Mutating a minibinder against a Streptomyces PASTA domain-containing protein

The target is a PASTA domain-containing protein from Streptomyces, possibly a single domain of it.

Target sequence: MKEAVEKDLGFSVRDATDLGRTVDLQHAELWRACLTREGAGTDSIDFGAVPRGETCPSHWNAHVPTPKTPDLIGKDFDKSYTQLLKKGYNSRFIDVFYGGPGIVDQQEISRVHGEICSQSPKPGEPYDPTENVALHVAIGKCPSV

Starting binder sequence: MFKLRRYKKINGFWEKISSEKISEDELDEIIESIDIEYEAPPLYPRDRKVKDKKTGIVYRSTEI

Modelled complex:
Amino acid sequence: MKEAVEKDLGFSVRDATDLGRTVDLQHAELWRACLTREGAGTDSIDFGAVPRGETCPSHWNAHVPTPKTPDLIGKDFDKSYTQLLKKGYNSRFIDVFYGGPGIVDQQEISRVHGEICSQSPKPGEPYDPTENVALHVAIGKCPSV
Amino acid sequence: MFKLRRYKKINGFWEKISSEKISEDELDEIIESIDIEYEAPPLYPRDRKVKDKKTGIVYRSTEI
């Protein structure tokens, strides 16, 4: 619905801050609109949004300190995936490796259960809006290293 | 333009071994050159997620 509204009515939803996050319209309920401005197209409007746990800025591109990549190693996948989405990560850019074939269809994420064995970027690395998050999830125990 | 990432299973863990920006034509050439073991169905029509049978490398491309 929101994707169709954005396309059909000249609306877009953008990160209101200077972090450059791509708003995940598949999980738009985790975001809240803070700001509006005239969009790039004719008769278009941009909505500036932040994740619901964040304070709305008073102006577009407000500075926010760059967050660090959370440490998800050894944690439950379902909880960790939800945590990423609530922090403003976009599900299109979260890649999950699970089971024998290793590749998970994004539509099958609800079937992934287990412990996170590895992640990219590594814990503590600065957030980079151009990077994917990659998570390796074990069906059983993570491999010993 | 696309961003192409390569992942390989090293010592039991999936690791990103490269990331590069490439044109659509370059991406098409790369994908045509591999023997696809598995391809995840695309949720986003121009994104790809494919595993090469020969090397076990997973290629993940996203349009930018």

All the structures and binding effects described here are computed predictions, and none has been measured.

The first mutant changes binder arginine 5 to histidine and tryptophan 14 to phenylalanine. In the starting design, our initial baseline, Arg5 hydrogen-bonds to target Asn132 and the Thr130 backbone, while Trp14 rests against target Phe97, Gly102 and His136. The pair is predicted to be harmful. No reliable binding arrangement emerges, perhaps because the smaller side chains fall short of their partners.

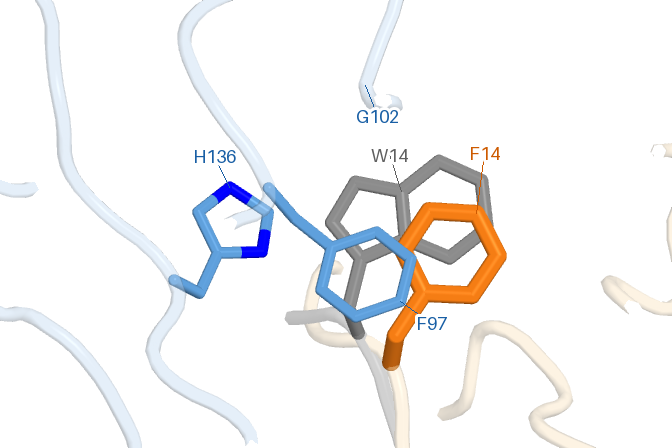
Tryptophan 14 to phenylalanine, with the old side chain in gray, the new one in orange, and target Phe97, Gly102 and His136 in blue. These views use one predicted model apiece and draw its polar contacts as dashes; a bond that most other predictions lack is treated as absent in the text.

Again from the starting design, the next mutant changes tyrosine 7 to phenylalanine, lysine 16 to arginine and lysine 51 to glutamate. Binder Tyr7 lies against target Phe97 and Ala134, Lys16 forms a salt bridge with target Glu131, and Lys51 hydrogen-bonds to the backbone of target Pro101. This is a poorer predicted binder. Its placement is uncertain, so contacts cannot tell us which mutation is responsible.

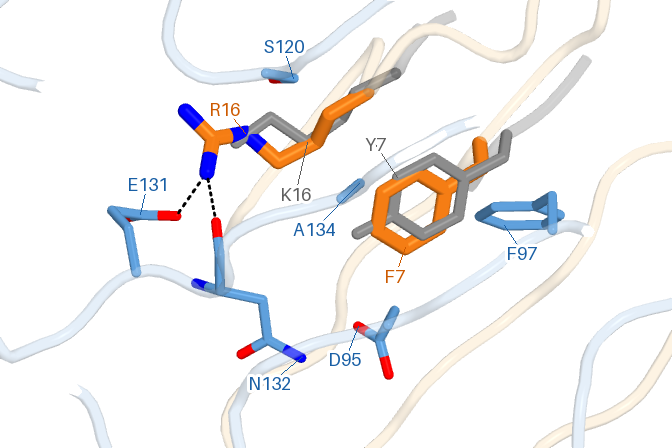
Tyrosine 7 to phenylalanine and lysine 16 to arginine, near target Phe97, Glu131 and Ala134.

Next come glycine 12 to proline, in a loop, and arginine 60 to tyrosine, on strand 5. Gly12 only grazes target His136 and Pro143, whereas Arg60 forms a salt bridge with target Asp95 and hydrogen-bonds to the target's Arg92 backbone. Together the mutations are predicted to be helpful, and both enter the baseline.

Pro12 now sits against target Pro143 and Val145. Tyr60 lies on target Asp95 and Phe97 and hydrogen-bonds to the Val96 backbone. Binder Arg5 trades its hydrogen bonds for a salt bridge with target Asp95, Trp14 gains a backbone hydrogen bond to target His136, and Lys3 loses its salt bridge with target Glu131. The new rings plausibly cover more nonpolar surface while Arg5 takes over the charge pairing, but neither mutation can be credited alone.

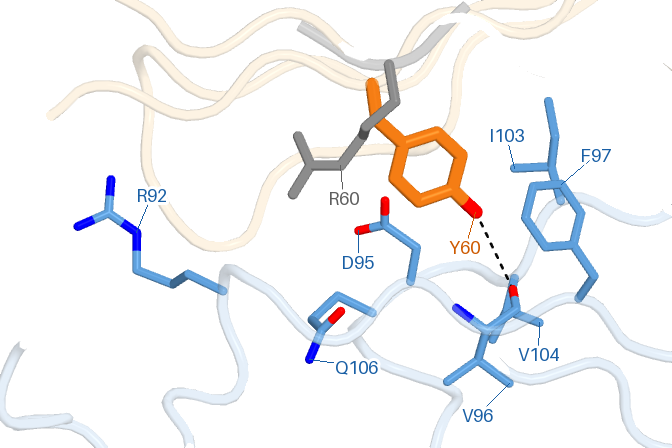
Arginine 60 to tyrosine, with target Arg92, Asp95, Val96 and Phe97.

On this baseline, a mutant changes tryptophan 14 to asparagine and proline 41 to asparagine. Trp14, on strand 2, covers target Phe97 and His136, and loop residue Pro41 touches target Asp105. The result is a far poorer predicted binder, with no dependable pose. A small amide probably cannot replace the broad indole surface, although the loop change may also matter.

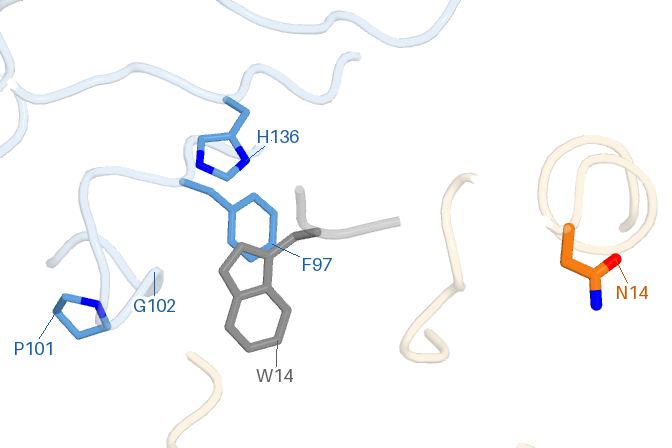
Tryptophan 14 to asparagine, overlaid on the baseline pose beside target Phe97, Pro101 and His136.

Another mutant pairs lysine 16 to histidine with glutamate 63 to aspartate. Lys16 forms a salt bridge with target Glu131 and a hydrogen bond with Asn132, while Glu63 merely brushes target Arg92. The combination is predicted to be harmful. Asp63 gains a backbone hydrogen bond to target Arg92, but His16 only skims target Ser120, and binder Tyr7 and Thr62 lose hydrogen bonds to target Asn132 and Arg92, respectively. Histidine, shorter and mostly uncharged, seems a poor substitute for lysine here.

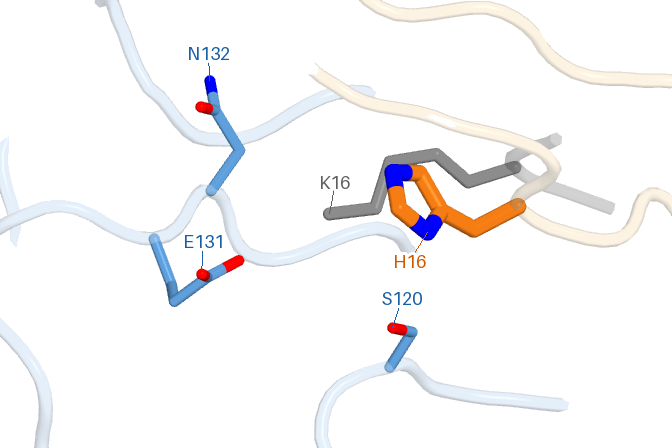
Lysine 16 to histidine, with target Ser120, Glu131 and Asn132.

Now consider lysine 3 to arginine, tyrosine 7 to phenylalanine and threonine 62 to glutamate. Lys3 hydrogen-bonds to the backbone of target Thr130. In this baseline Tyr7 hydrogen-bonds to target Asp95 and Asn132, while Thr62 bonds to the target's Arg92 backbone and touches its Phe93. The set is predicted to be very harmful, and the binder cannot be placed reliably. Losing the tyrosine hydroxyl and putting a charge beside target Phe93 are both plausible causes.

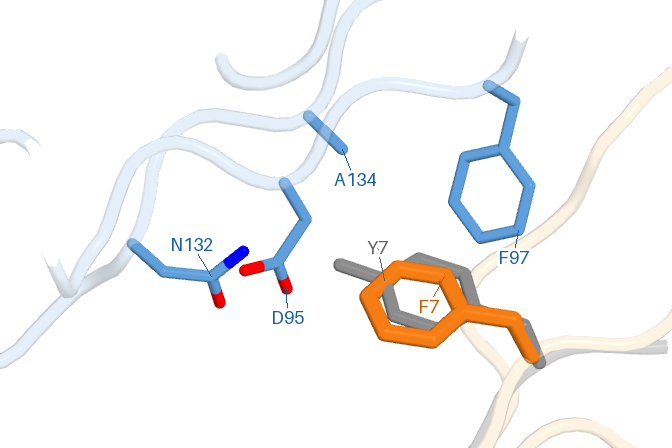
Tyrosine 7 to phenylalanine, overlaid on the baseline pose with target Asp95, Phe97, Asn132 and Ala134.

Tyrosine 7 to phenylalanine is then combined with proline 41 to lysine. Tyr7 links strand 1 to target Asp95 and Asn132, and Pro41 leans on target Asp105. This mutant is a much poorer predicted binder. Lysine might have paired with that aspartate, but no trustworthy complex supports the idea, and the missing hydroxyl is again a suspect.

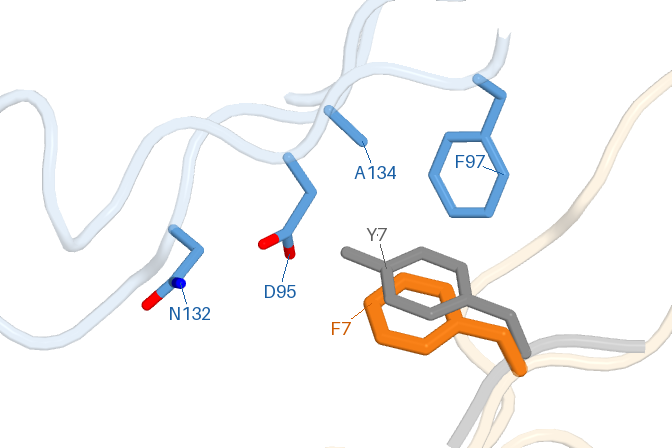
Tyrosine 7 to phenylalanine among target Asp95, Phe97, Asn132 and Ala134.

The following mutant changes leucine 43 to phenylalanine, aspartate 47 to lysine and threonine 62 to arginine. Leu43 touches target Gln106, and both Asp47 and Thr62 hold target Arg92, through a salt bridge and a hydrogen bond to its backbone, respectively. These mutations are predicted to be strongly harmful. The pose is unresolved, but placing positive charges around an arginine would be expected to turn attraction into repulsion.

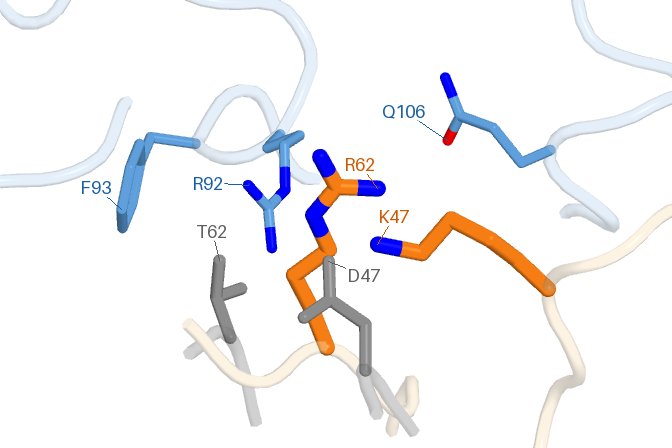
Threonine 62 to arginine and aspartate 47 to lysine, overlaid on the baseline pose near target Arg92, Phe93 and Gln106.

Next are lysine 3 to serine, lysine 9 to phenylalanine and alanine 40 to serine. Lys3 bonds to the backbone of target Thr130, Lys9 scarcely reaches target Gly100, and Ala40 lightly touches target Ile103 through Asp105. The mutant is a better predicted binder and becomes the baseline.

Phe9 lies against target Gly100 and Pro101. Binder Ser40 and Tyr38 both gain hydrogen bonds to target Asp105, which loses contact with binder Pro41, and Ser3 only grazes target Phe93. Glycine and proline offer a good resting surface for an aromatic ring, and a hydroxyl suits a carboxylate, so either change could contribute.

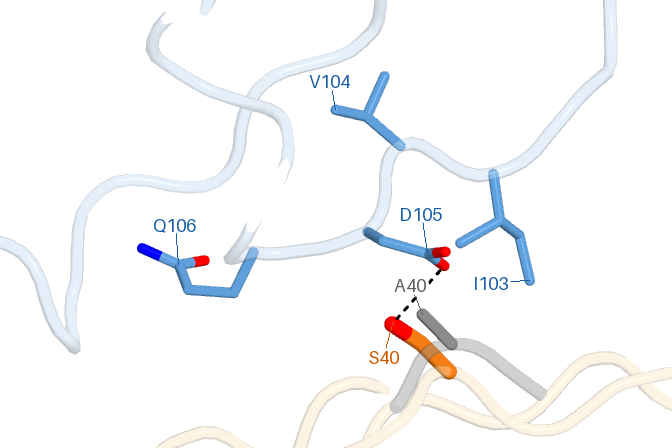
Alanine 40 to serine, with target Ile103, Val104, Asp105 and Gln106.

From here, a mutant changes serine 3 to arginine and tyrosine 7 to phenylalanine, both on strand 1. Ser3 has only its faint contact with target Phe93, while Tyr7 still bonds to target Asp95 and Asn132. The pair is predicted to be very harmful, leaving no well-defined complex. The cause could be the lost hydrogen bonds, the bulky new charge, or both.

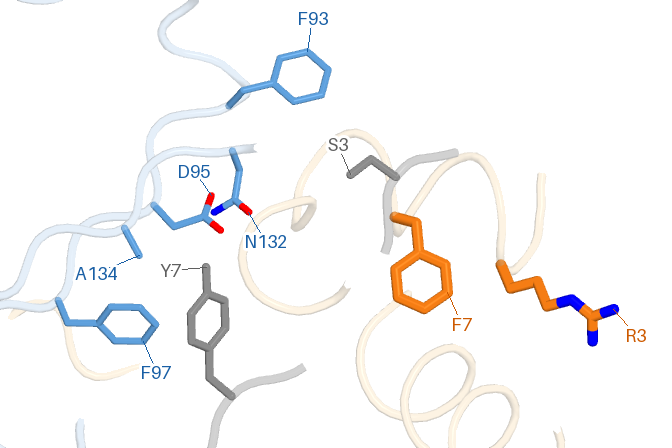
Tyrosine 7 to phenylalanine and serine 3 to arginine, overlaid on the baseline pose with target Phe93, Asp95 and Asn132.

Serine 3 to arginine and tyrosine 7 to phenylalanine next appear with leucine 43 to proline. Leu43 sits in a loop against target Gln106 and Gln107. This is a far poorer predicted binder, with an uncertain pose. The proline evidently does not compensate for the strand 1 pair.

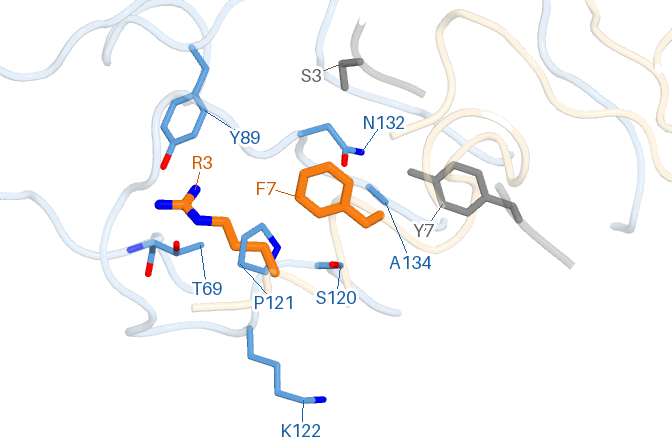
Tyrosine 7 to phenylalanine and serine 3 to arginine, overlaid on the baseline pose with target Ser120, Asn132 and Ala134.

A further mutant joins serine 3 to arginine and tyrosine 7 to phenylalanine with tyrosine 44 to leucine. Loop residue Tyr44 hydrogen-bonds to target Gln26 and lies against target Arg92. The trio is predicted to be severely harmful, and no convincing arrangement is found. Leucine cannot make that hydrogen bond, though the strand 1 pair could account for the result by itself.

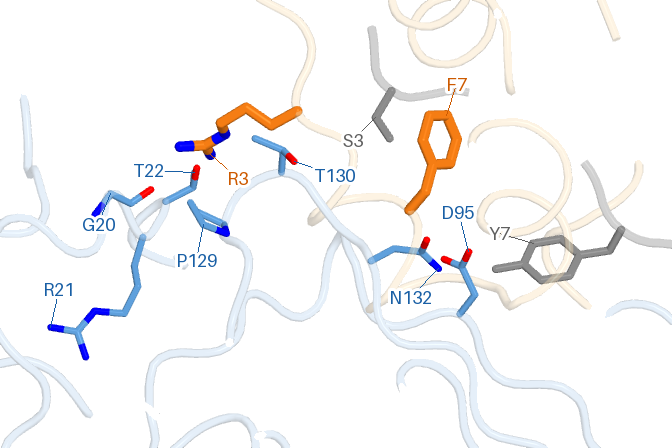
Tyrosine 7 to phenylalanine and serine 3 to arginine, overlaid on the baseline pose with target Asp95, Thr130 and Asn132.

Serine 23 to aspartate is then tried alongside serine 3 to arginine and tyrosine 7 to phenylalanine. Binder Ser23 lies in a loop with no lasting contact with the target. Once more the mutant is a much poorer predicted binder without a settled pose, which points to the shared strand 1 mutations.

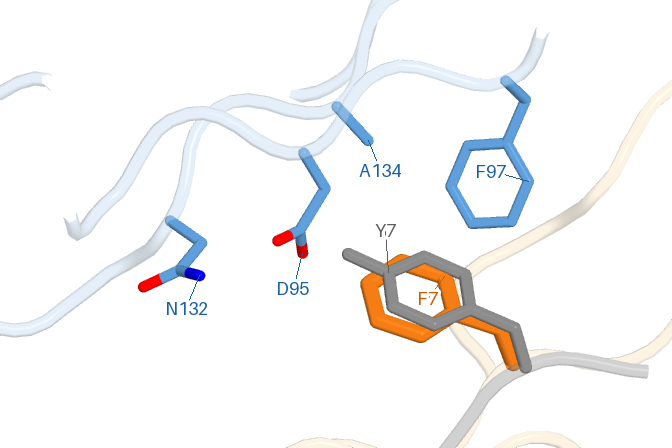
Tyrosine 7 to phenylalanine, beside target Asp95, Phe97, Asn132 and Ala134.

The next mutant changes glutamate 32 to serine, leucine 43 to proline and lysine 51 to tyrosine. Glu32, on the helix, makes no persistent target contact, Leu43 touches target Gln106 and Gln107, and Lys51, on strand 4, now rests on target Ile103. The set is predicted to be helpful, and all three mutations join the baseline.

Neither Ser32 nor Pro43 steadily touches the target, and Tyr51 only brushes target Pro101. Elsewhere, binder Trp14 gains contact with target Gly100 and a hydrogen bond to the Gly99 backbone, and binder Lys49 bonds to the target's Val96 backbone, while packing on target Ile103 is lost. The binder may settle differently, but the new residues' own contacts do not explain the gain.

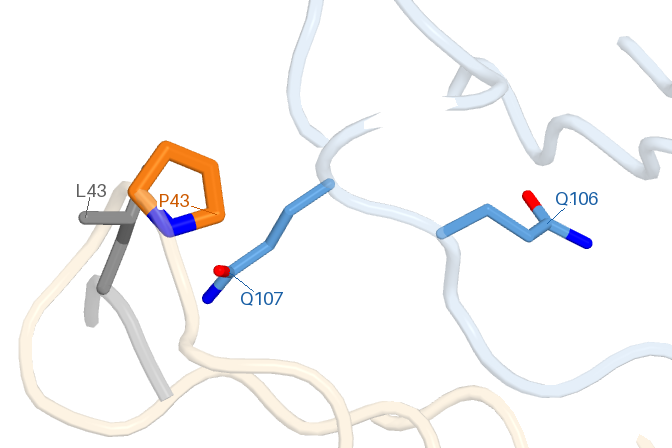
Leucine 43 to proline, with target Gln106 and Gln107.

On that baseline, a mutant changes tyrosine 7 to phenylalanine, proline 12 to isoleucine and tryptophan 14 to tyrosine. Tyr7 bonds to target Asp95 and Asn132, Pro12 meets target Pro143 and Val145, and Trp14 spans target Phe97, Gly99 through Pro101, and His136. The outcome is a far poorer predicted binder that cannot be positioned with confidence. Lost hydrogen bonds, a looser loop and a smaller ring could each play a part.

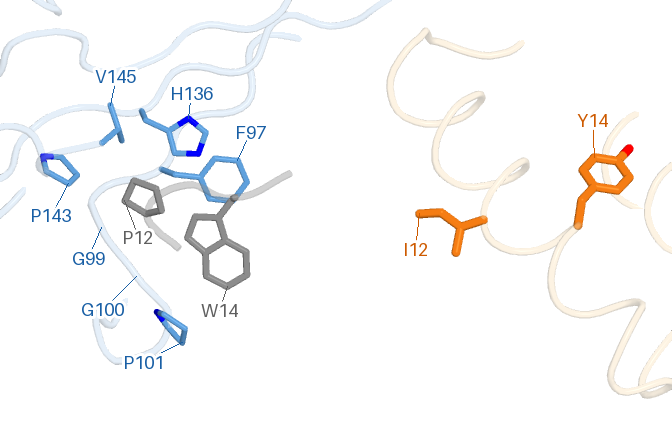
Tryptophan 14 to tyrosine and proline 12 to isoleucine, overlaid on the baseline pose with target Phe97, His136, Pro143 and Val145.

Another mutant couples tyrosine 7 to phenylalanine with tyrosine 60 to glycine. Both tyrosines lie on target Asp95 and Phe97, and Tyr60 also bonds to the target's Val96 backbone. The pair is predicted to be very harmful. Phe7 keeps the ring's packing but loses the hydrogen bonds, Gly60 makes no stable contact, and Trp14 loses its bond to target Gly99. This suggests that a ring at binder position 7 is not enough once its hydroxyl and the nearby tyrosine are gone.

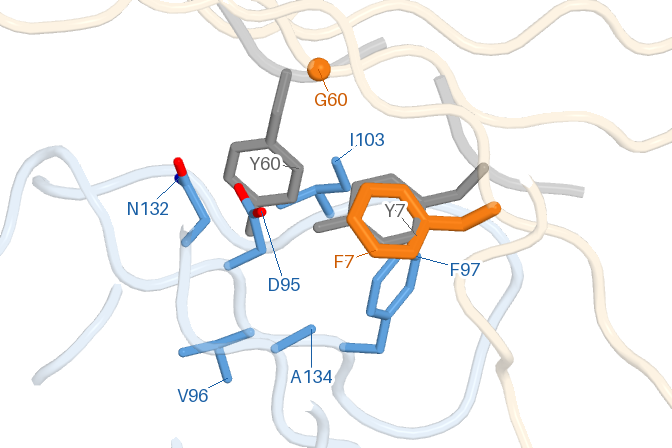
Tyrosine 7 to phenylalanine and tyrosine 60 to glycine, with target Asp95, Val96, Phe97 and Asn132.

Now take serine 3 to arginine, phenylalanine 9 to leucine and tyrosine 60 to glycine. Ser3 skims target Phe93, Phe9 covers target Gly100 and Pro101, and Tyr60 engages target Asp95 through Phe97. This is a much poorer predicted binder, with no reliable pose even though Tyr7 is intact. Removing the Tyr60 side chain is a likely contributor, but its effect cannot be separated from the others.

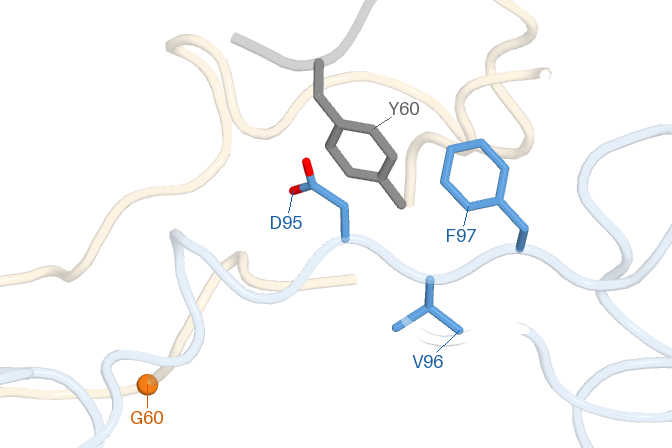
Tyrosine 60 to glycine, overlaid on the baseline pose with target Asp95, Val96 and Phe97.

The best design overall is the baseline carrying Ser3, Phe9, Pro12, Ser32, Ser40, Pro43, Tyr51 and Tyr60. It is a far better predicted binder than the starting design, and its interface is modelled with confidence.

Final binder sequence: MFSLRRYKFINPFWEKISSEKISEDELDEIISSIDIEYESPPPYPRDRKVYDKKTGIVYYSTEI

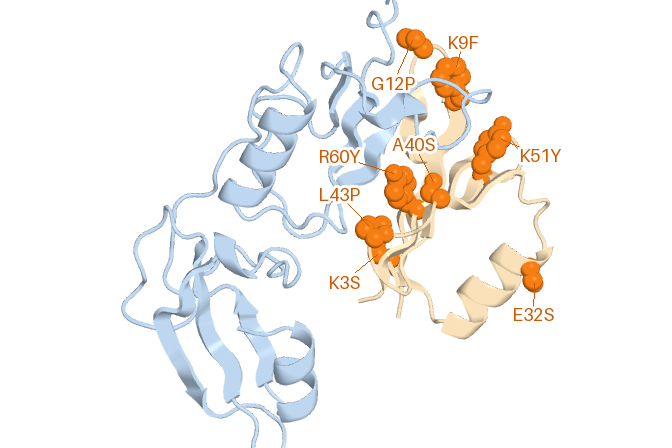
The final complex, with the target in pale blue, the binder in pale orange and the side chains that differ from the start as orange spheres.

For this target, the predictions favor aromatic side chains that can also hydrogen-bond, gathered around the target strand from Asp95 to Phe97. Binder Tyr7, Trp14 and Tyr60 all touch target Phe97, as does binder Val58, and each of these aromatics also finds a polar partner. Nearby, the favored design has rings against the target's proline-containing loops: binder Phe9 on target Gly100 and Pro101, and binder Pro12 and Phe13 on target Pro143 and Val145.

Around this core, the predictions favor complementary polar groups. Binder Arg5 pairs with target Asp95, Lys16 bonds to target Asn132, and Lys49 reaches the target's Val96 backbone. Binder Tyr44, Asp47 and Thr62 surround target Arg92.

The predictions disfavor shrinking binder Trp14, stripping Tyr60 to glycine and adding positive charge beside target Arg92. Every mutant with Phe7 or Arg3 in the binder is also a poorer predicted binder. Because the mutations always come in groups, these preferences are inferences, and the most often repeated is to keep tyrosine, with its hydroxyl, at binder position 7.